Target, an intradiol ring-cleavage dioxygenase domain-containing protein from Hyphomicrobiales: MKQHLFLEAPRGERITVAGYVLDTRCRPVPRSLVEIWQADENGEYDRQGFRLRGHQFADEQGRWWFNTVVPALYPGRTRHFHFRVQRPGGDVLTTQLFFPGEPGNARDRIFDETLLMAVGPADDGQFARFDFVV

Starting binder, a nanobody (VHH): QVQLVESGGGSAQPGGSLRLSCAVSGSTFGAIFLGWFRQAPGKQRELVARINVFTGIRNYADSVKGRFTISRDNGWNTVYLQSNSLKPEDSAVYYCNVQRLGLGSPGSYDYWGQGTQVTVSS

Computed backbone of the complex, before any changes:
Amino acid sequence: MKQHLFLEAPRGERITVAGYVLDTRCRPVPRSLVEIWQADENGEYDRQGFRLRGHQFADEQGRWWFNTVVPALYPGRTRHFHFRVQRPGGDVLTTQLFFPGEPGNARDRIFDETLLMAVGPADDGQFARFDFVV
Amino acid sequence: QVQLVESGGGSAQPGGSLRLSCAVSGSTFGAIFLGWFRQAPGKQRELVARINVFTGIRNYADSVKGRFTISRDNGWNTVYLQSNSLKPEDSAVYYCNVQRLGLGSPGSYDYWGQGTQVTVSS
Repeated sequence: MKQHLFLEAPRGERITVAGYVLDTRCRPVPRSLVEIWQADENGEYDRQGFRLRGHQFADEQGRWWFNTVVPALYPGRTRHFHFRVQRPGGDVLTTQLFFPGEPGNARDRIFDETLLMAVGPADDGQFARFDFVV
Repeated sequence: QVQLVESGGGSAQPGGSLRLSCAVSGSTFGAIFLGWFRQAPGKQRELVARINVFTGIRNYADSVKGRFTISRDNGWNTVYLQSNSLKPEDSAVYYCNVQRLGLGSPGSYDYWGQGTQVTVSS
């Protein structure tokens, strides 16, 4: 599993993104695969490697988290993370999560307000929260 | 609704120990930090220790590092503060705190217990 998307002094602001994987009755779904990827500080994706890409399995309470950096803007897009989530034996959910308060949210045709994270300060950066329903 | 009830406060001699407990009831859904703050008379409320619910990372005020340990049970129904090597400067009302991020609402929300008094003899 790769929950730390950077090694030491990353370029960009540190953020922990975390939440639950739940079923439609709000029950935790342990062992769900959660995969994240994002643009780097220049707005570029590592399409040939695994830089700023991670994965884990949700714990017994359905919890997941990643330590990463706030993604830079990709041309034509508001600030976002990419996610894939798959419950054990289930279909893959592919989606994006969005940041509140971004000016580009109003202009991004892919933006969906139901996919806004809740974001607030943490001890050494920011903390973002979102719960997936699978 | 989250309800927080502290216990374990009281009097101690310098160099002594107390173990504070916080019973957490109601829905903790959305909690990101559970921790302890304290407030001495005439001073502002200050962070003592807190633990991130997701990462398990613990953070301590410089004034208590090495002396206090925050912990919790597996279900997050109880959060503890083991307070060793107590000093008169540790005398305060200790408050349990839960910080949540509200979905669809800006910012974070804090929930507080009623507090438990810790008094260390001078």

The site is mostly beta strand, with target residues Ala18, Gly19, Tyr20, Arg63, Trp65, Ala118, Val119, Phe127 and Arg129 forming a surface edged by loop residues Ala122 and Asp123. The nanobody, numbered sequentially, meets it with all three CDR loops. Every structure and binding change here is a computer prediction, and none is a laboratory measurement.

Each mutant is compared with the template, the best design so far. Substitutions are always in the binder.

Thr55 to Ser, in CDR2, is predicted to be severely damaging. Threonine rests against the target's Trp65, whereas the serine mutant cannot be placed on the target with confidence. Serine keeps the hydroxyl but lacks the methyl group, which may be needed to cover the indole ring or steady the loop.

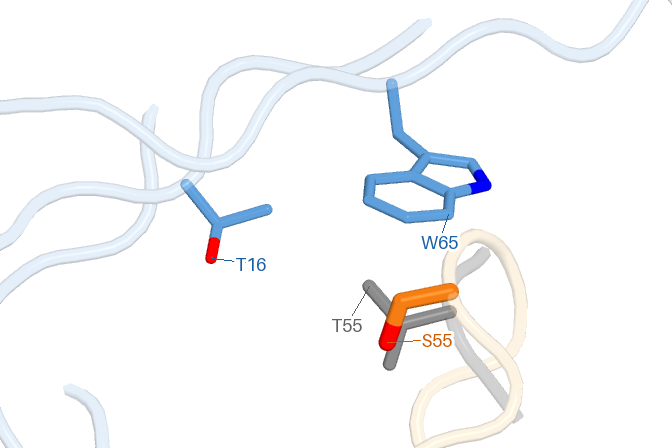
Thr55 to Ser near target Thr16 and Trp65, with the old side chain gray, the new one orange and target residues blue. Here and below, any dashes link polar atoms that lie close in one sampled model; the text goes by what most predictions agree on, which may be fewer bonds.

Leu103 to Pro, in CDR3, comes out ahead in the prediction. Leucine only grazes the target's Ala118, Arg129 and Asp131, and proline makes no lasting contact, but binder Leu101 gains a backbone hydrogen bond to Arg129. Proline restricts backbone motion and may set the loop in a shape that suits this bond. The mutant becomes the template.

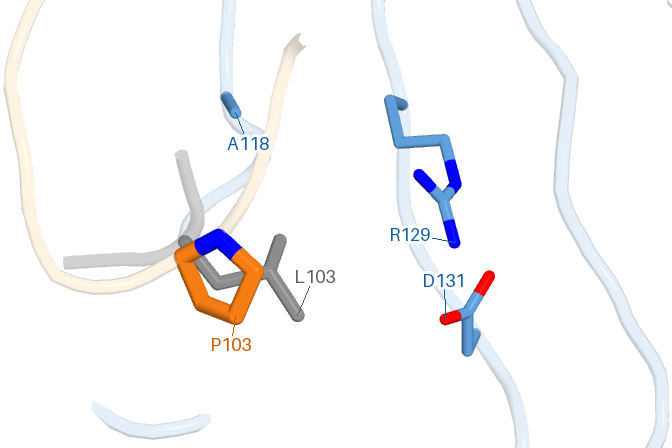
Leu103 to Pro, with target Ala118, Arg129 and Asp131.

Ser105 to Gly ranks worse. Neither residue holds a contact, but the interface shifts: binder Pro106 meets target Gly120 and Pro121, and binder Val53 meets Arg63. Meanwhile Leu101 loses the target's Phe127 and its bond to Arg129, and binder Phe33 leaves Ala122. Glycine's flexibility may let CDR3 drift.

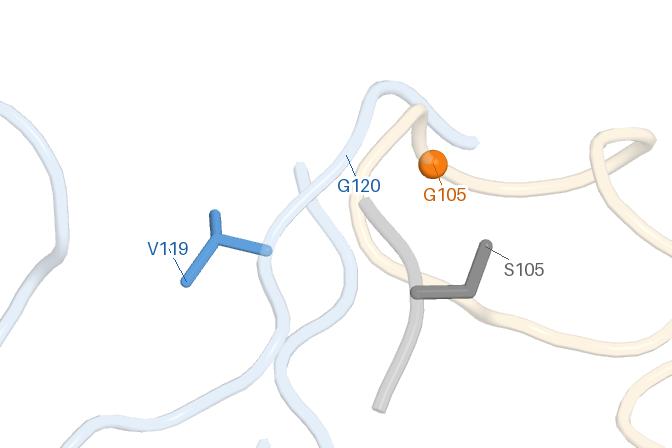
Ser105 to Gly near target Val119 and Gly120, with the old binder laid onto the new pose.

Val53 to Ile, in CDR2, is expected to hurt. The larger side chain turns a glancing touch on target Arg63 into real packing, but the Phe33–Ala122 contact and the Leu101–Arg129 bond disappear. A local gain apparently costs more elsewhere.

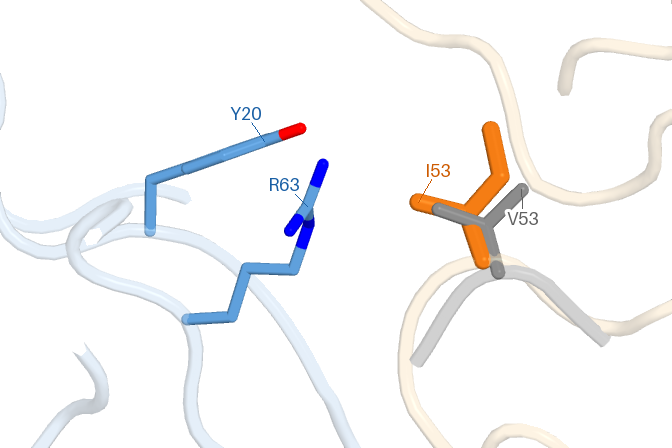
Val53 to Ile, with target Tyr20 and Arg63.

Asn52 to Val comes out far behind in the prediction. Valine packs against target Phe127, which asparagine only brushes, while binder Asn59 loses its hydrogen bond and packing with Asp123. A branched side chain here may push CDR2 away from that polar partner.

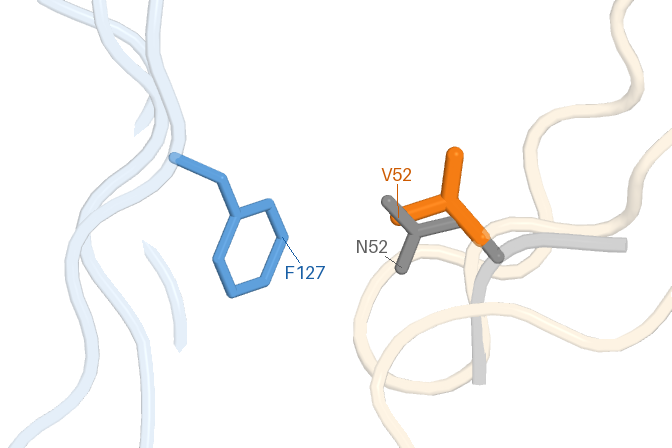
Asn52 to Val, with target Phe127.

Combining Phe29 to Tyr, Gly30 to Tyr and Phe54 to Leu is predicted to be very harmful, and no reliable complex emerges. In the template, CDR1's Phe29 lies on target Tyr20 and Leu22, and Gly30 bonds through its backbone to Arg129. CDR2's Phe54 contacts target Ala18, Gly19, Tyr20, Arg63, Trp65, Phe127 and Arg129, with a backbone hydrogen bond to Trp65. Any of the substitutions could be responsible.

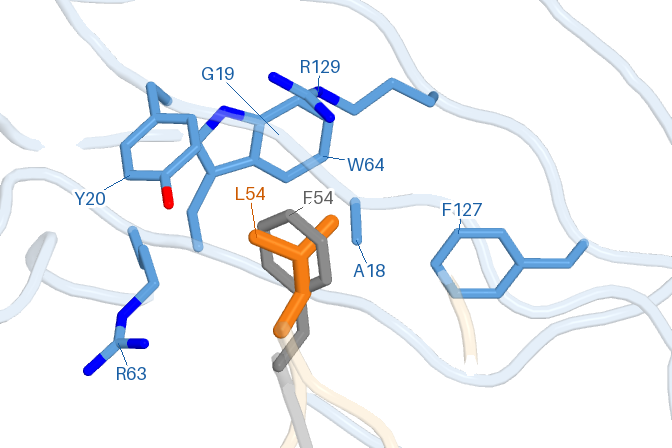
Phe54 to Leu among target Ala18, Gly19, Tyr20, Arg63, Phe127 and Arg129.

Phe29 to Met, Phe54 to Ile and Leu101 to Val together rank far worse, leaving the binding mode uncertain. All stay hydrophobic, but two flat rings are gone, and valine has less reach toward the target's Ala118, Val119, Phe127 and Arg129. Shape seems to matter as well as hydrophobicity.

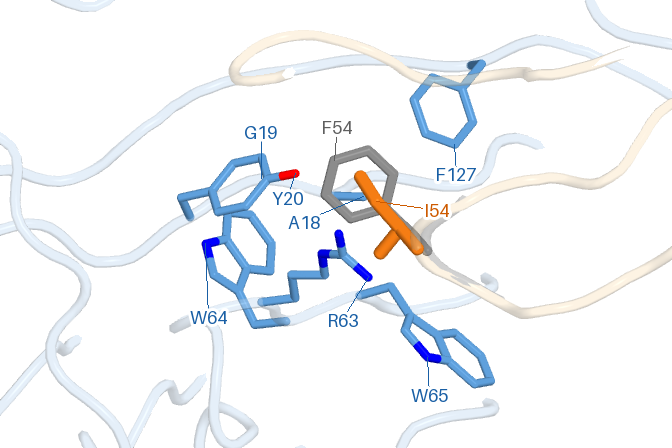
Phe54 to Ile among target Ala18, Gly19, Tyr20, Arg63, Trp65 and Phe127.

Leu101 to Phe is predicted to be damaging. Leucine fits against target Ala118, Val119, Phe127 and Arg129, while phenylalanine keeps only the Arg129 packing, without the backbone bond. Binder Phe33 also loses Ala122, though Val53 gains Arg63. The rigid ring is probably too bulky for this spot.

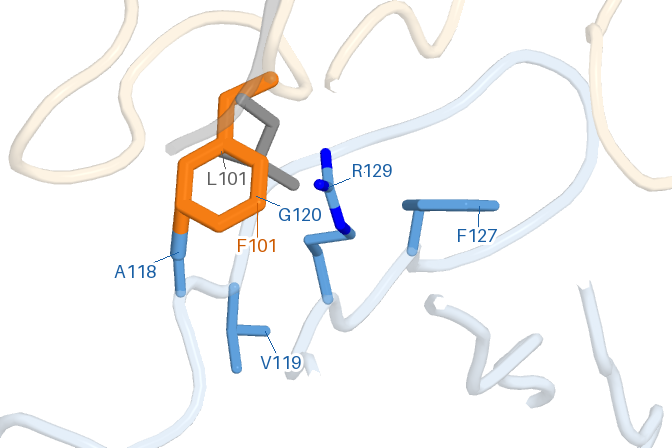
Leu101 to Phe, with target Ala118, Val119, Phe127 and Arg129.

A mutant carrying Val53 to Thr, Phe54 to Leu and Leu101 to Asn falls far behind in the prediction, with no dependable placement. It puts a hydroxyl near target Arg63, removes the ring over Ala18 and Gly19, and offers an amide to a largely nonpolar patch. The effects cannot be separated.

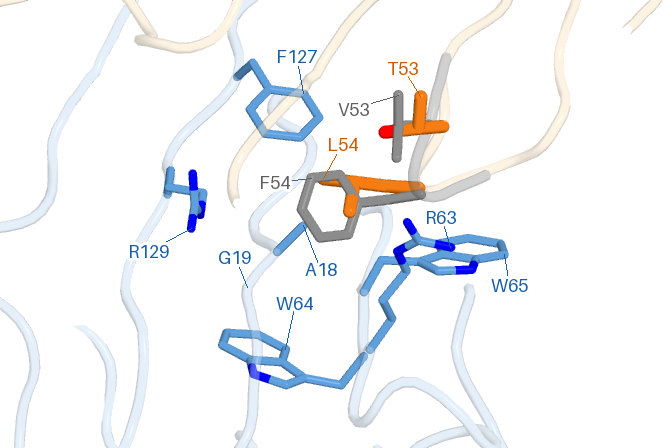
Phe54 to Leu and Val53 to Thr, laid onto the template's pose near target Ala18, Arg63, Trp65 and Phe127.

Arg50 to Ser, in CDR2, is expected to hurt badly. Arginine forms a salt bridge with target Asp123, and the mutant has no convincing bound arrangement. Serine offers neither the length nor the positive charge for that pairing.

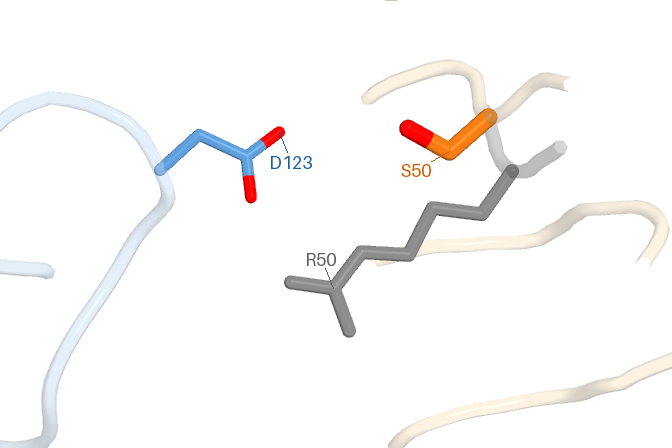
Arg50 to Ser, with target Asp123.

Arg50 to Pro also ranks far worse and gives no trustworthy complex. Proline may distort the backbone, but the loss it shares with serine, the bridge to Asp123, is the simpler explanation.

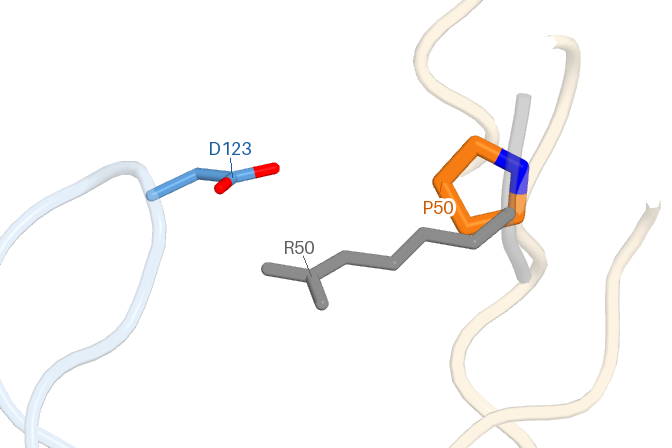
Arg50 to Pro, with target Asp123.

Together, Gly30 to Thr, Ala31 to Gln and Val53 to Thr are predicted to be strongly damaging. Position 30 loses its backbone bond to target Arg129, and position 31 its light touch there. New backbone bonds link binder Thr53 to Arg63 and Phe29 to Arg129, while the Phe33–Ala122 and Phe54–Trp65 packing is lost. These trades do not clearly explain so large a drop.

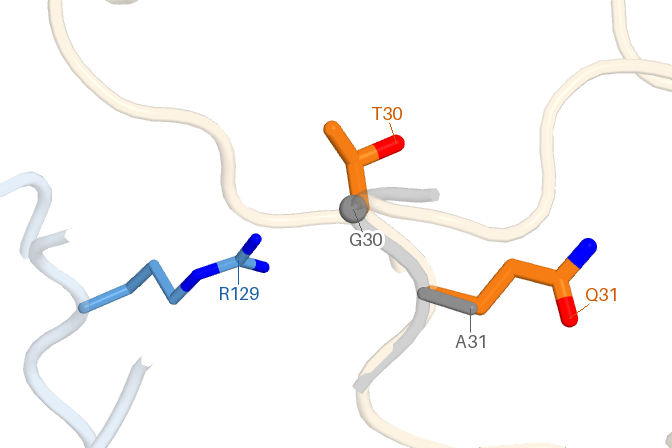
Gly30 to Thr and Ala31 to Gln, with target Arg129.

Phe54 to Val, alone, comes out far behind in the prediction, and the nanobody finds no secure position. This mutant isolates position 54. The target's small Ala18 and Gly19 leave a hollow among larger residues, which a phenyl ring can fill and valine probably cannot.

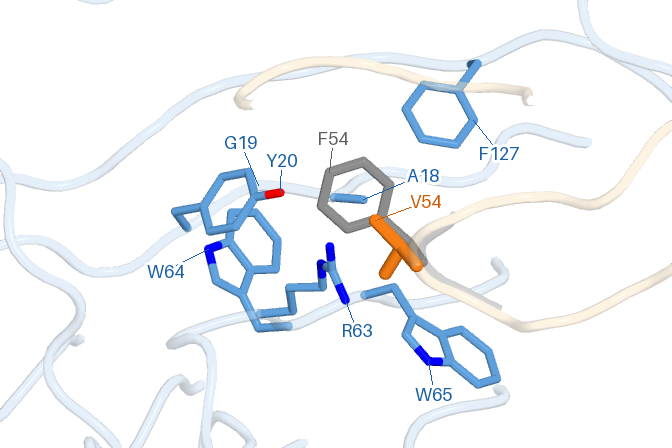
Phe54 to Val, laid onto the template's pose among target Ala18, Gly19, Tyr20, Trp65 and Phe127.

Gly30 to Ser, Phe33 to Tyr and Phe54 to Ser are jointly predicted to be very harmful, with no credible complex. Hydroxyls arrive near target Arg129 and Ala122, but a small polar residue in the Phe54 hollow could suffice to explain the result.

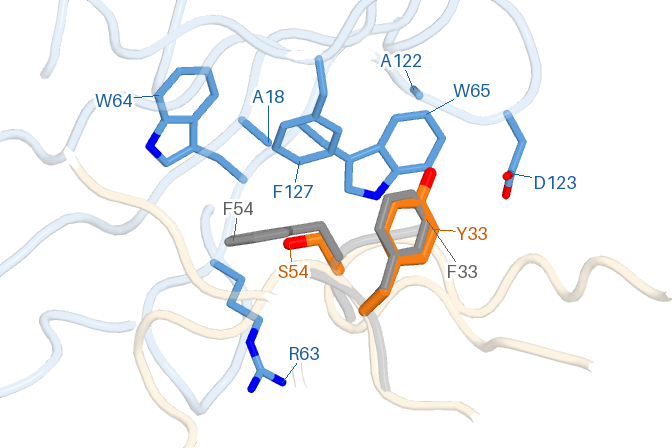
Phe54 to Ser and Phe33 to Tyr, laid onto the template's pose near target Ala18, Trp65, Ala122 and Phe127.

Arg50 to Ala with Phe54 to Val and Thr55 to Ser ranks far worse. The mutant cannot be reliably positioned, consistent with removing the charge facing target Asp123, the ring in the hollow and the methyl beside Trp65 all at once.

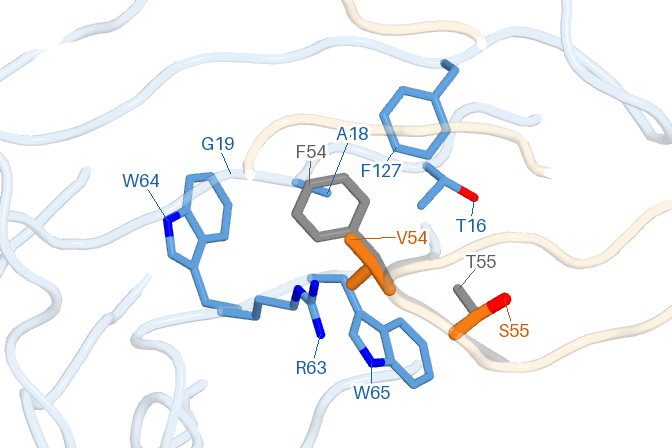
Phe54 to Val and Thr55 to Ser, laid onto the template's pose near target Thr16, Ala18, Trp65 and Phe127.

Phe33 to Tyr, Arg50 to Leu and Leu101 to Phe are together expected to hurt severely, and the pose is again unresolved. Leucine cannot form the Asp123 salt bridge, and Phe101 already ranks worse alone, so little can be inferred about Tyr33.

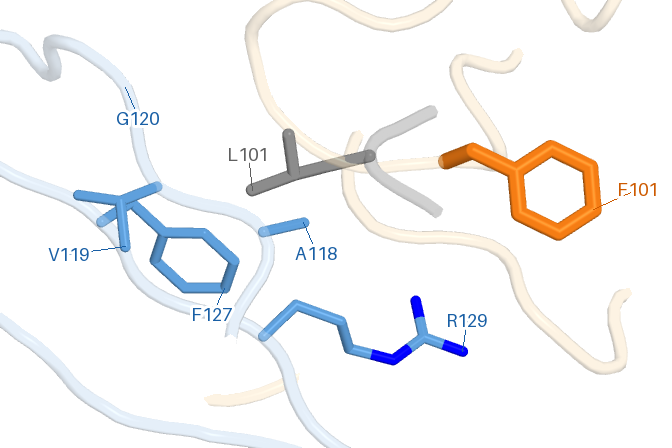
Leu101 to Phe, with target Ala118, Val119, Gly120, Phe127 and Arg129.

Gly102 to Leu, in CDR3, is predicted to be advantageous. Glycine skims target Ala118, and leucine skims both Ala118 and Arg129. Binder Ile32 now packs against Arg129, while Gly30 loses its bond to it. With so little direct contact, the gain may come from a less flexible loop. This mutant is the new template.

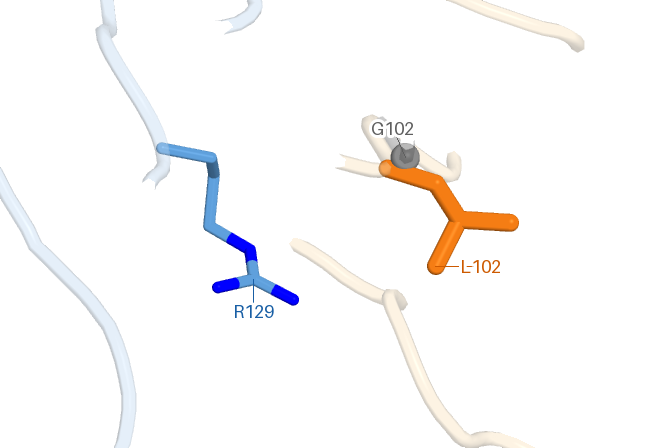
Gly102 to Leu, with target Arg129.

Gly30 to Ala, Asn52 to Gly and Ser108 to Asp together rank better. Position 30 still only brushes target Arg129, and positions 52 and 108 give up faint contacts with Phe127 and Pro121. Binder Phe29 gains a backbone bond to Arg129 and Pro103 packs on Ala118, while the Ile32–Arg129, Phe33–Asp123 and Phe54–Trp65 packing is lost. The contacts single out no cause, and all three substitutions are kept.

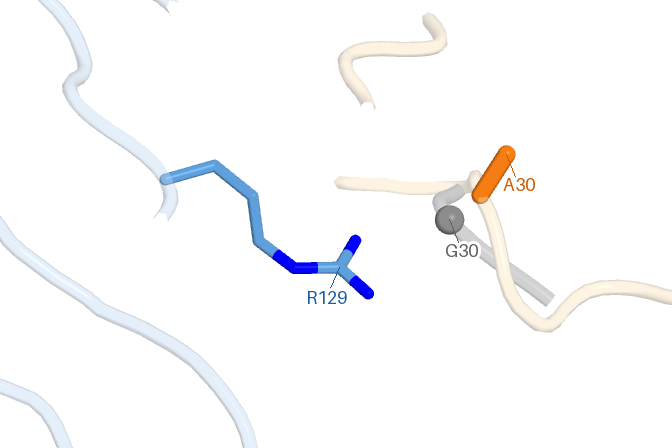
Gly30 to Ala, with target Arg129.

The best design thus carries Gly30 to Ala, Asn52 to Gly, Gly102 to Leu, Leu103 to Pro and Ser108 to Asp. It ranks far better than the start, with a confidently modelled interface.

Its sequence: QVQLVESGGGSAQPGGSLRLSCAVSGSTFAAIFLGWFRQAPGKQRELVARIGVFTGIRNYADSVKGRFTISRDNGWNTVYLQSNSLKPEDSAVYYCNVQRLLPGSPGDYDYWGQGTQVTVSS

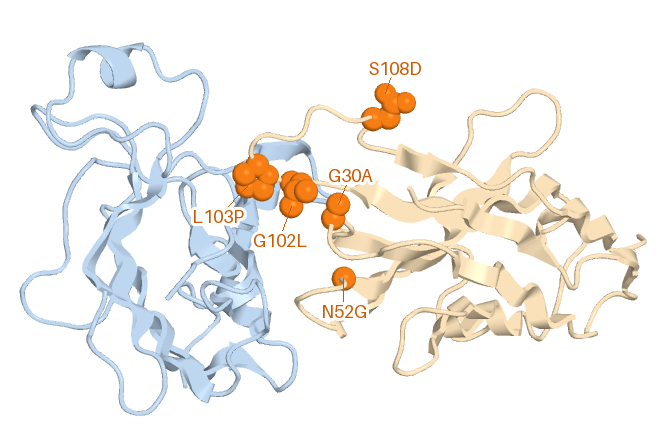
The final complex, with the target pale blue, the binder pale orange and side chains that differ from the start as orange spheres.

Against this target, the predictions favor an aromatic ring at binder position 54 over target Ala18 and Gly19, arginine at 50 facing Asp123, and threonine at 55 beside Trp65. They favor leucine at 101 against Ala118, Val119 and Phe127, with its backbone bonded to Arg129. Supporting contacts, not tested individually, come from binder Phe29 on Tyr20 and Leu22, Ile32 on Phe127, Phe33 on Ala122, and Asn59 bonding to Asp123.

The predicted gains lie beside these anchors, notably leucine at 102 and proline at 103, which may steady CDR3. The predictions argue against shrinking Phe54 or Thr55, removing Arg50's charge, or placing glycine at 105. They also disfavor valine at 52, isoleucine at 53 and phenylalanine at 101, each of which costs contacts elsewhere in the interface.